Biochemist: Which surface does this minibinder cover on its target, a cadherin from Nitritalea halalkaliphila?
The target is: MSNASFTAGASLQLVGSISVDDPSDNVHVLSLVEGVLDNRLFALQGQQLFWNSAEPFPGQDRFEVRIQVLDRDGNTLTEDFTITRNRIALADMEIFNTFTPNGDGVNDTWGVRDLRFYEEVVVQVFDNSGRRLFLSRDPNSFWDGTWDGRTLPVGTYYYVIRVGETGETRKGFITLLKQ
The starting binder is: DILYLLEKYKDDNSSSVIFEDDEGRTKADLLIRKSPGSNEYVAFEFEILPNGEVEVLAVHHFRD

Structure prediction before any mutation:
Amino acid sequence: MSNASFTAGASLQLVGSISVDDPSDNVHVLSLVEGVLDNRLFALQGQQLFWNSAEPFPGQDRFEVRIQVLDRDGNTLTEDFTITRNRIALADMEIFNTFTPNGDGVNDTWGVRDLRFYEEVVVQVFDNSGRRLFLSRDPNSFWDGTWDGRTLPVGTYYYVIRVGETGETRKGFITLLKQ
Amino acid sequence: DILYLLEKYKDDNSSSVIFEDDEGRTKADLLIRKSPGSNEYVAFEFEILPNGEVEVLAVHHFRD
Repeated sequence: MSNASFTAGASLQLVGSISVDDPSDNVHVLSLVEGVLDNRLFALQGQQLFWNSAEPFPGQDRFEVRIQVLDRDGNTLTEDFTITRNRIALADMEIFNTFTPNGDGVNDTWGVRDLRFYEEVVVQVFDNSGRRLFLSRDPNSFWDGTWDGRTLPVGTYYYVIRVGETGETRKGFITLLKQ
Repeated sequence: DILYLLEKYKDDNSSSVIFEDDEGRTKADLLIRKSPGSNEYVAFEFEILPNGEVEVLAVHHFRD
């Protein structure tokens, strides 16, 4: 396989091309063996392997696939491949520093979508007096700019994000706007 | 140590350091400008807890 890695994110990313080294026969059919390993998460198009899932699989960077090669004489060969998924580091994640929790359906919440690929995530938000306004261990749970059921004033708030899986910490500010 | 962060990262909008105190607890100091390029700062002193959370120990506001 020419490249056995891909970046965590969208489905249908090219993982790599599978080369068949058979000097006696150059006509081959490749397939993913159904129902084994992680084959359901990938797709083959000719000799090209694609990632084929929208699921985040938090904490998982290695996937296993079994490819079958069928020649024109009816002979089969299988081989297993380890596919590596690269996750964007916390320091490099895109974090938006502004949101507008005004109920219009646009930028009404604040969170970091790329955290969905990690386990042991902790997101906290504080005000400038050190009061904790938000705590979440669920990367899909975003902050709506409220505390104790009440909307918070326009201003600057502060996040701390920790990824226990990697030991990474990232800190920054959030500007809450009303418009 | 907040004074160390002020001296080392004076030209940045934020800086931080993680350290262990004399009692073996993991601490973090975070220094952030109140806005980009501001001479006003917020400094947080945190304890980093085993459960992955940080706990605010102190908050300071000051001007450069």

Structural biologist: A face of β-strands and their adjoining loops. The target's F126, Y158, V160 and F173 offer hydrophobic surface, flanked by the positive R132, R137, R162 and K171. Residues numbered up to 64 here are the binder's, and higher numbers are the target's. Every structure and every effect on binding is a computed prediction, not a measurement.

Biochemist: Is binding preserved, improved or reduced following K34Q with V54L?

Structural biologist: Greatly reduced, by prediction. K34, in a loop, only grazes T156. V54, on strand 5, lies against F126 and V160 and hydrogen-bonds to Q124 through its backbone. The mutant has no reliable placement, and neither mutation can be singled out.

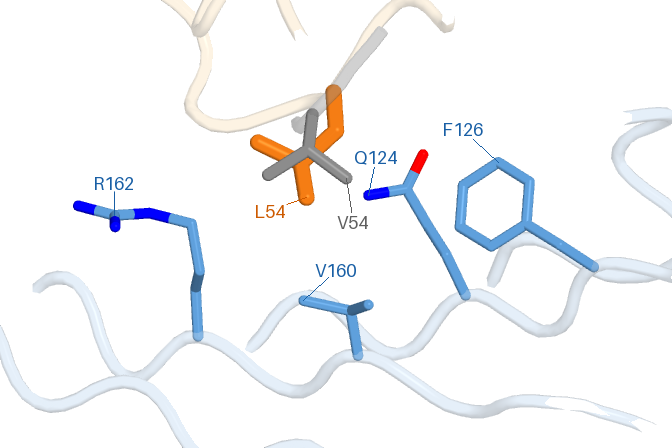
V54L near the target's Q124, F126, V160 and R162, with the old side chain gray, the new one orange and target residues blue. Dashes in these pictures mark polar contacts in a single prediction; the discussion ignores those that don't recur across predictions.

Biochemist: Suppose F44I were introduced. What would happen to binding?

Structural biologist: It would probably weaken sharply. F44, on strand 4, rests against Y158, and with isoleucine no dependable complex emerges. Hydrophobicity alone seems insufficient; the broad, flat ring may be what suits the tyrosine.

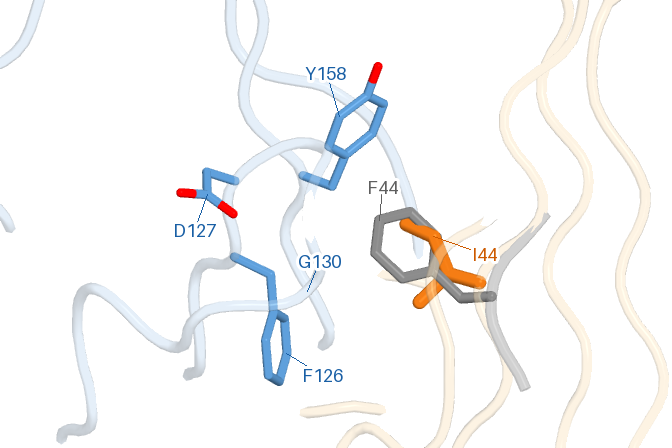
F44I laid onto the earlier design's pose, near F126 and Y158.

Biochemist: Does F44E with H61L leave binding unchanged?

Structural biologist: No, predicted binding drops steeply, and the placement becomes uncertain. Glutamate puts a charge where the ring met Y158. On strand 5, leucine cannot make H61's hydrogen bond to the backbone of N128. Either could hurt.

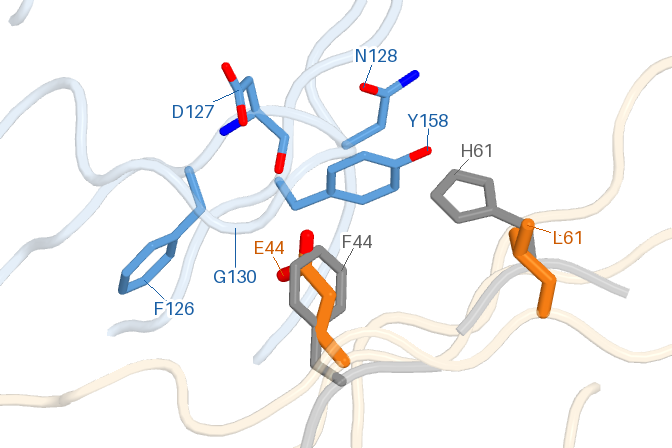
F44E and H61L laid onto the earlier design's pose, near F126, N128 and Y158.

Biochemist: Assess whether I32L with V56I damages binding.

Structural biologist: It does; predicted binding suffers badly, with no settled pose. I32, on strand 3, nestles against Y158, G172 and F173, while V56, on strand 5, touches F126 and G130. Both remain hydrophobic, so shape may matter at one or both sites.

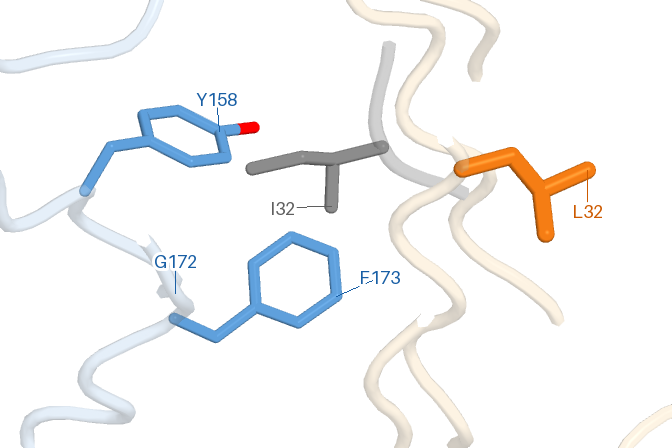
I32L beside Y158, G172 and F173.

Biochemist: Is K34Q alone an improvement over the best design so far?

Structural biologist: No, it's predicted to be on par, so the starting design stays. Glutamine brushes T156, as lysine did, and also Y158. That suggests the earlier failure came from V54L, or from the combination, in this background.

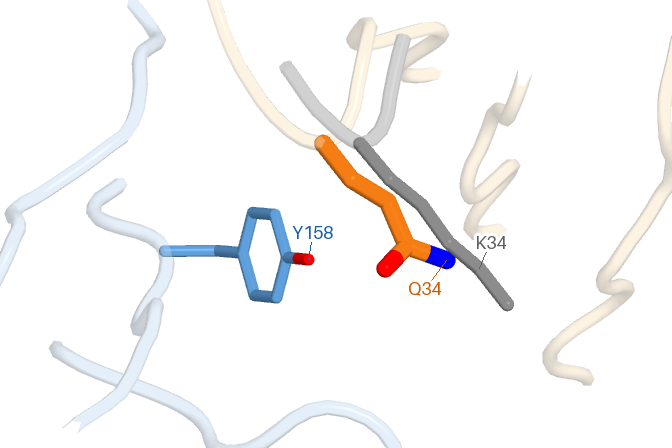
K34Q beside Y158.

Biochemist: Does L30N with V56Y make this a weaker binder?

Structural biologist: Yes, far weaker in the prediction, and it cannot be positioned convincingly. L30, on strand 3, lies along K171, whose hydrocarbon stem should suit leucine better than polar asparagine. Tyrosine might also crowd F126 and G130, though the two effects are inseparable here.

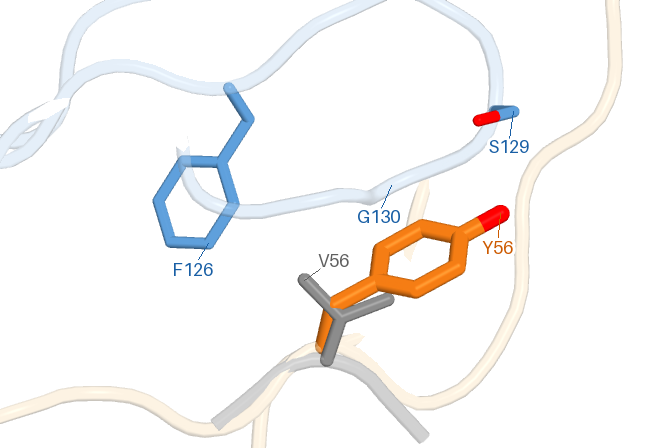
V56Y near F126, S129 and G130.

Biochemist: Following I32A, is binding preserved, improved or reduced?

Structural biologist: The prediction is heavily reduced, with no trustworthy pose. Alanine is probably too short to fill the space that isoleucine occupies against Y158, G172 and F173.

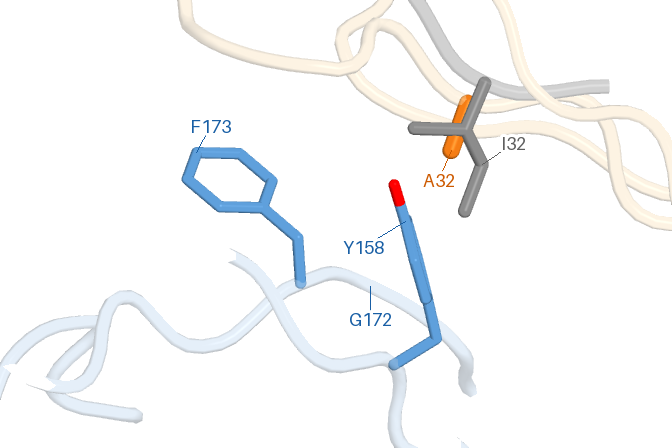
I32A next to Y158, G172 and F173.

Biochemist: What would happen if D29Y and E53N were introduced?

Structural biologist: Binding would likely weaken severely. D29, on strand 3, has no consistent contact with the target, but E53, on strand 5, forms salt bridges with R132 and R137. The mutant finds no clear placement. Losing that negative charge is a plausible cause, although D29Y could contribute.

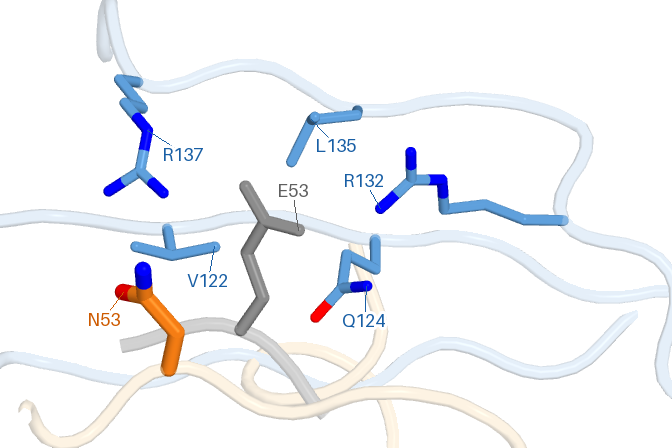
E53N laid onto the earlier design's pose, near R132, L135 and R137.

Biochemist: Does Y9D with K34Q leave binding unchanged?

Structural biologist: No, predicted binding goes up, and this becomes the best design so far. Q34 makes a backbone hydrogen bond to T156. Elsewhere, the binder's E7 gains a salt bridge with K171, and N13 meets F173. Since K34Q alone was neutral, Y9D seems to make the difference, at least alongside it. Position 9, on strand 1, has no steady target contact before or after, so the effect looks indirect.

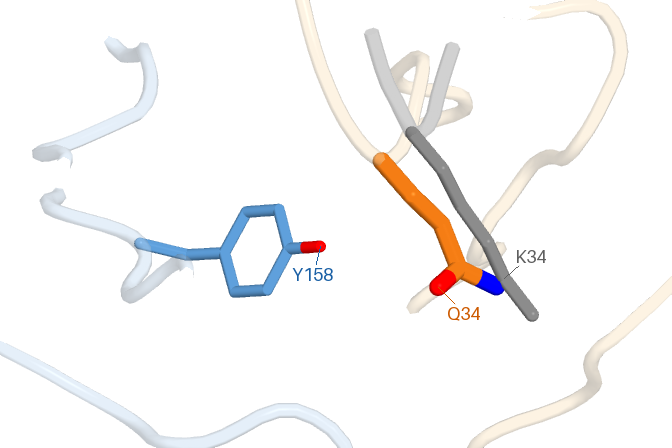
K34Q, in the mutant also carrying Y9D, beside Y158.

Biochemist: Assess whether adding V42H to that design damages binding.

Structural biologist: It does; modelled binding suffers. V42, on strand 4, sits against Y158, whereas histidine only skims Y158 and N128. Q34 loses its bond to T156, and H61 loses its hold on N128. The larger, more polar ring apparently unsettles its neighbours.

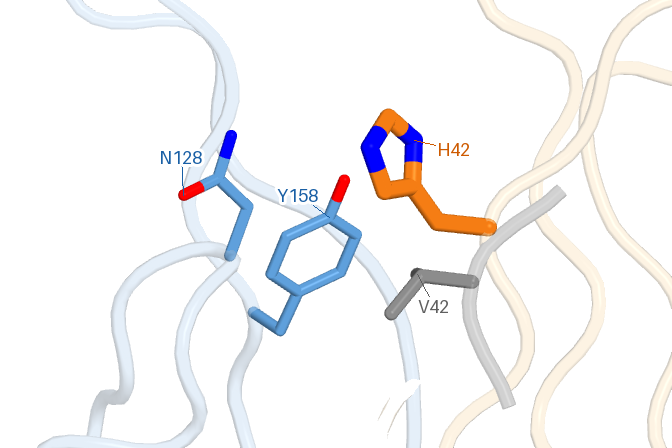
V42H near N128 and Y158.

Biochemist: Is E7P an improvement over the best design so far?

Structural biologist: No, it's a predicted step backward. E7's salt bridge with K171 disappears, and proline makes no lasting contact in its place. Lacking a backbone NH, proline may also disturb strand 1.

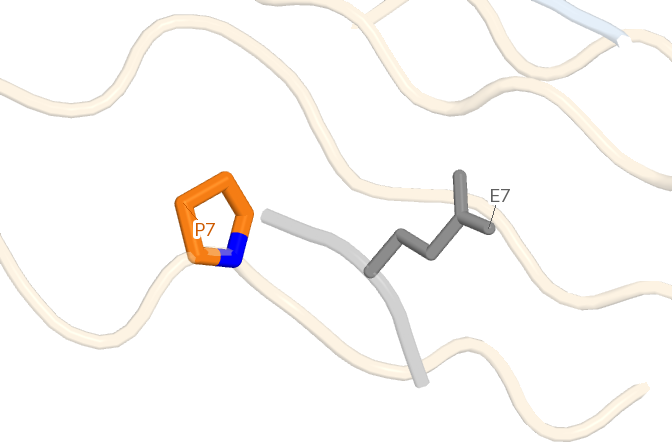
E7P, with the old binder laid onto the new pose and no target residue close enough to draw.

Biochemist: Does I32V with I48V make it a weaker binder?

Structural biologist: No, predicted binding is about the same, and neither mutation is kept. V32 retains Y158 and F173 but not G172, and V48, on strand 4, still touches R162. The pose shifts: L30 reaches Y158, while E7 parts from K171 and P36 from F173. Valine shares isoleucine's β-branch, which may be why it is tolerated at 32.

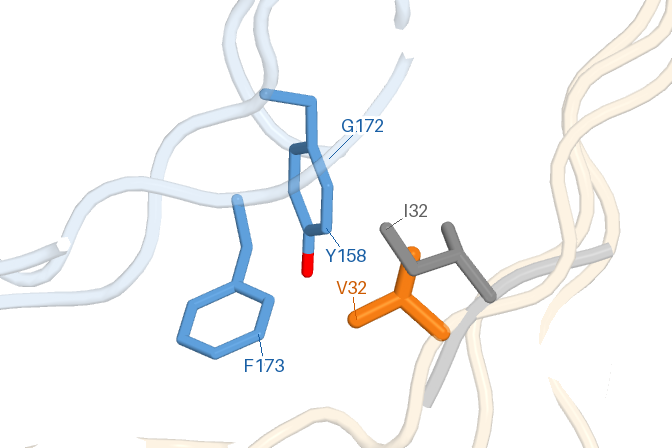
I32V beside Y158, G172 and F173.

Biochemist: Is binding preserved, improved or reduced with A28M and V54L?

Structural biologist: Improved, according to the prediction, and both are carried forward. On strand 3, methionine reaches T169, where alanine had no steady contact. L54 keeps the backbone bond to Q124 and the contact with V160, trading F126 for R162. F44 now touches F126, and Q34 hydrogen-bonds to N128 and Y158 instead of T156. V42 leaves Y158, and G52 loses its backbone bond to R162. V54L was in a failed pair earlier, so its effect seems to depend on context, and neither mutation earns sole credit.

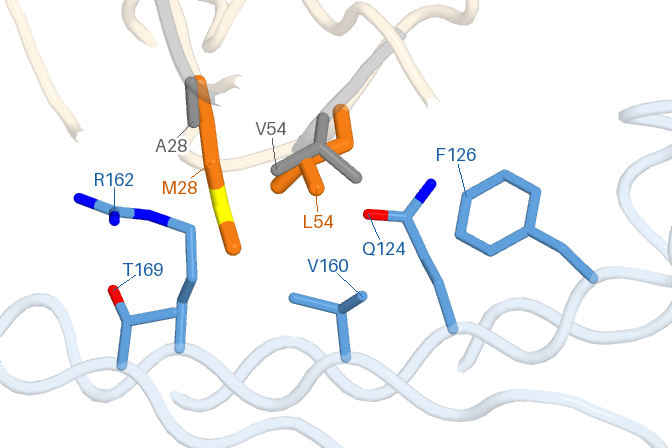
V54L and A28M among Q124, F126, V160, R162 and T169.

Biochemist: Suppose G52N were introduced next. What would happen?

Structural biologist: Binding would likely improve, making this the best design so far. G52, on strand 5, has only glancing contact with V122, Q124 and R162. Asparagine hydrogen-bonds to R162, and its amide is a natural partner for arginine. Farther away, the binder's D9 and D11 gain salt bridges with K171, and S14 hydrogen-bonds to it, so the benefit may not be purely local.

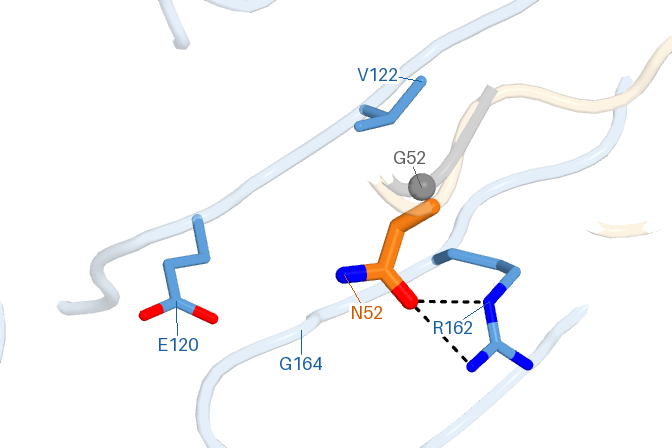
G52N near E120, V122, R162 and G164.

Biochemist: Does F44H with V56L leave binding unchanged?

Structural biologist: No, computed binding falls a long way, and no credible pose remains. F44 now spans F126 and Y158, and histidine's ring is smaller and more polar. Leucine adds bulk where V56 meets F126 and G130. Either might spoil the fit.

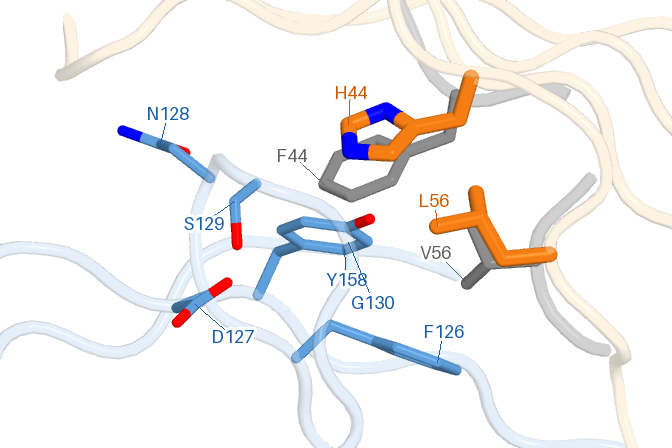
F44H and V56L near F126, G130 and Y158.

Biochemist: Assess whether F46V with E53K damages binding.

Structural biologist: It does; predicted binding suffers greatly. On strand 4, valine gives up F46's contacts with F126 and V160. K53 loses the salt bridges to R132 and R137 and brings a positive charge close to R132, which should repel it. Other contacts rearrange, with the binder's K10 pairing with the target's D92 and D11 releasing K171. Both mutations are plausible culprits.

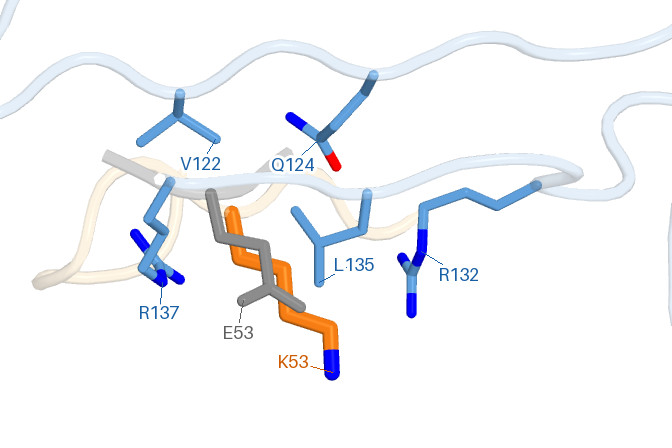
E53K near R132, L135 and R137.

Biochemist: Is F44K an improvement over the best design so far?

Structural biologist: No, it's predicted to be a big step backward, without a well-defined complex. A flexible, charged lysine presumably cannot replace a hydrophobic ring against F126 and Y158.

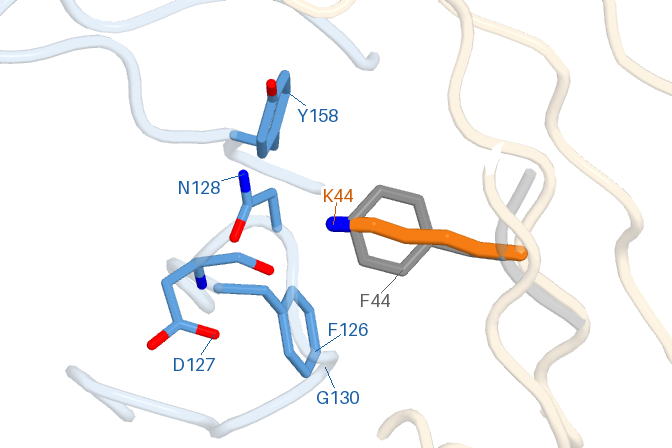
F44K laid onto the earlier design's pose, near F126 and Y158.

Biochemist: Which design is best overall?

Structural biologist: The one carrying Y9D, A28M, K34Q, G52N and V54L. Its predicted binding is far better than the starting design's, and its interface is modelled with confidence.
Its sequence is: DILYLLEKDKDDNSSSVIFEDDEGRTKMDLLIRQSPGSNEYVAFEFEILPNNELEVLAVHHFRD

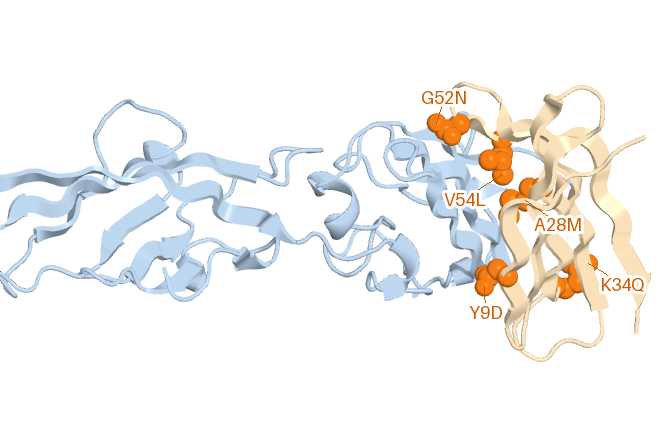
The whole final complex, with the target pale blue, the binder pale orange and the side chains that differ from the start as orange spheres.

Biochemist: What does this target want from a binder?

Structural biologist: The predictions favor a closely fitted hydrophobic centre. That means phenylalanine at 44 against the target's F126 and Y158, and a β-branched residue at 32, isoleucine or perhaps valine, against Y158 and F173. They also favor keeping F46 and V56 by F126, L30 along K171 and H61 at N128, although these were only changed in pairs. M28 and L54 help together, covering T169, V160 and R162.

Around that centre, they favor acidic and polar partners for the target's positive residues: E53 for R132 and R137, N52 for R162, and aspartates on strand 1 for K171. In the loop, Q34 supplies hydrogen bonds to N128 and Y158.

They argue against replacing F44, cutting I32 down to alanine, and introducing histidine at 42 or proline at 7. Less certainly, because other mutations came along, they also disfavor enlarging V56, shrinking F46, and neutralizing or reversing the charge of E53.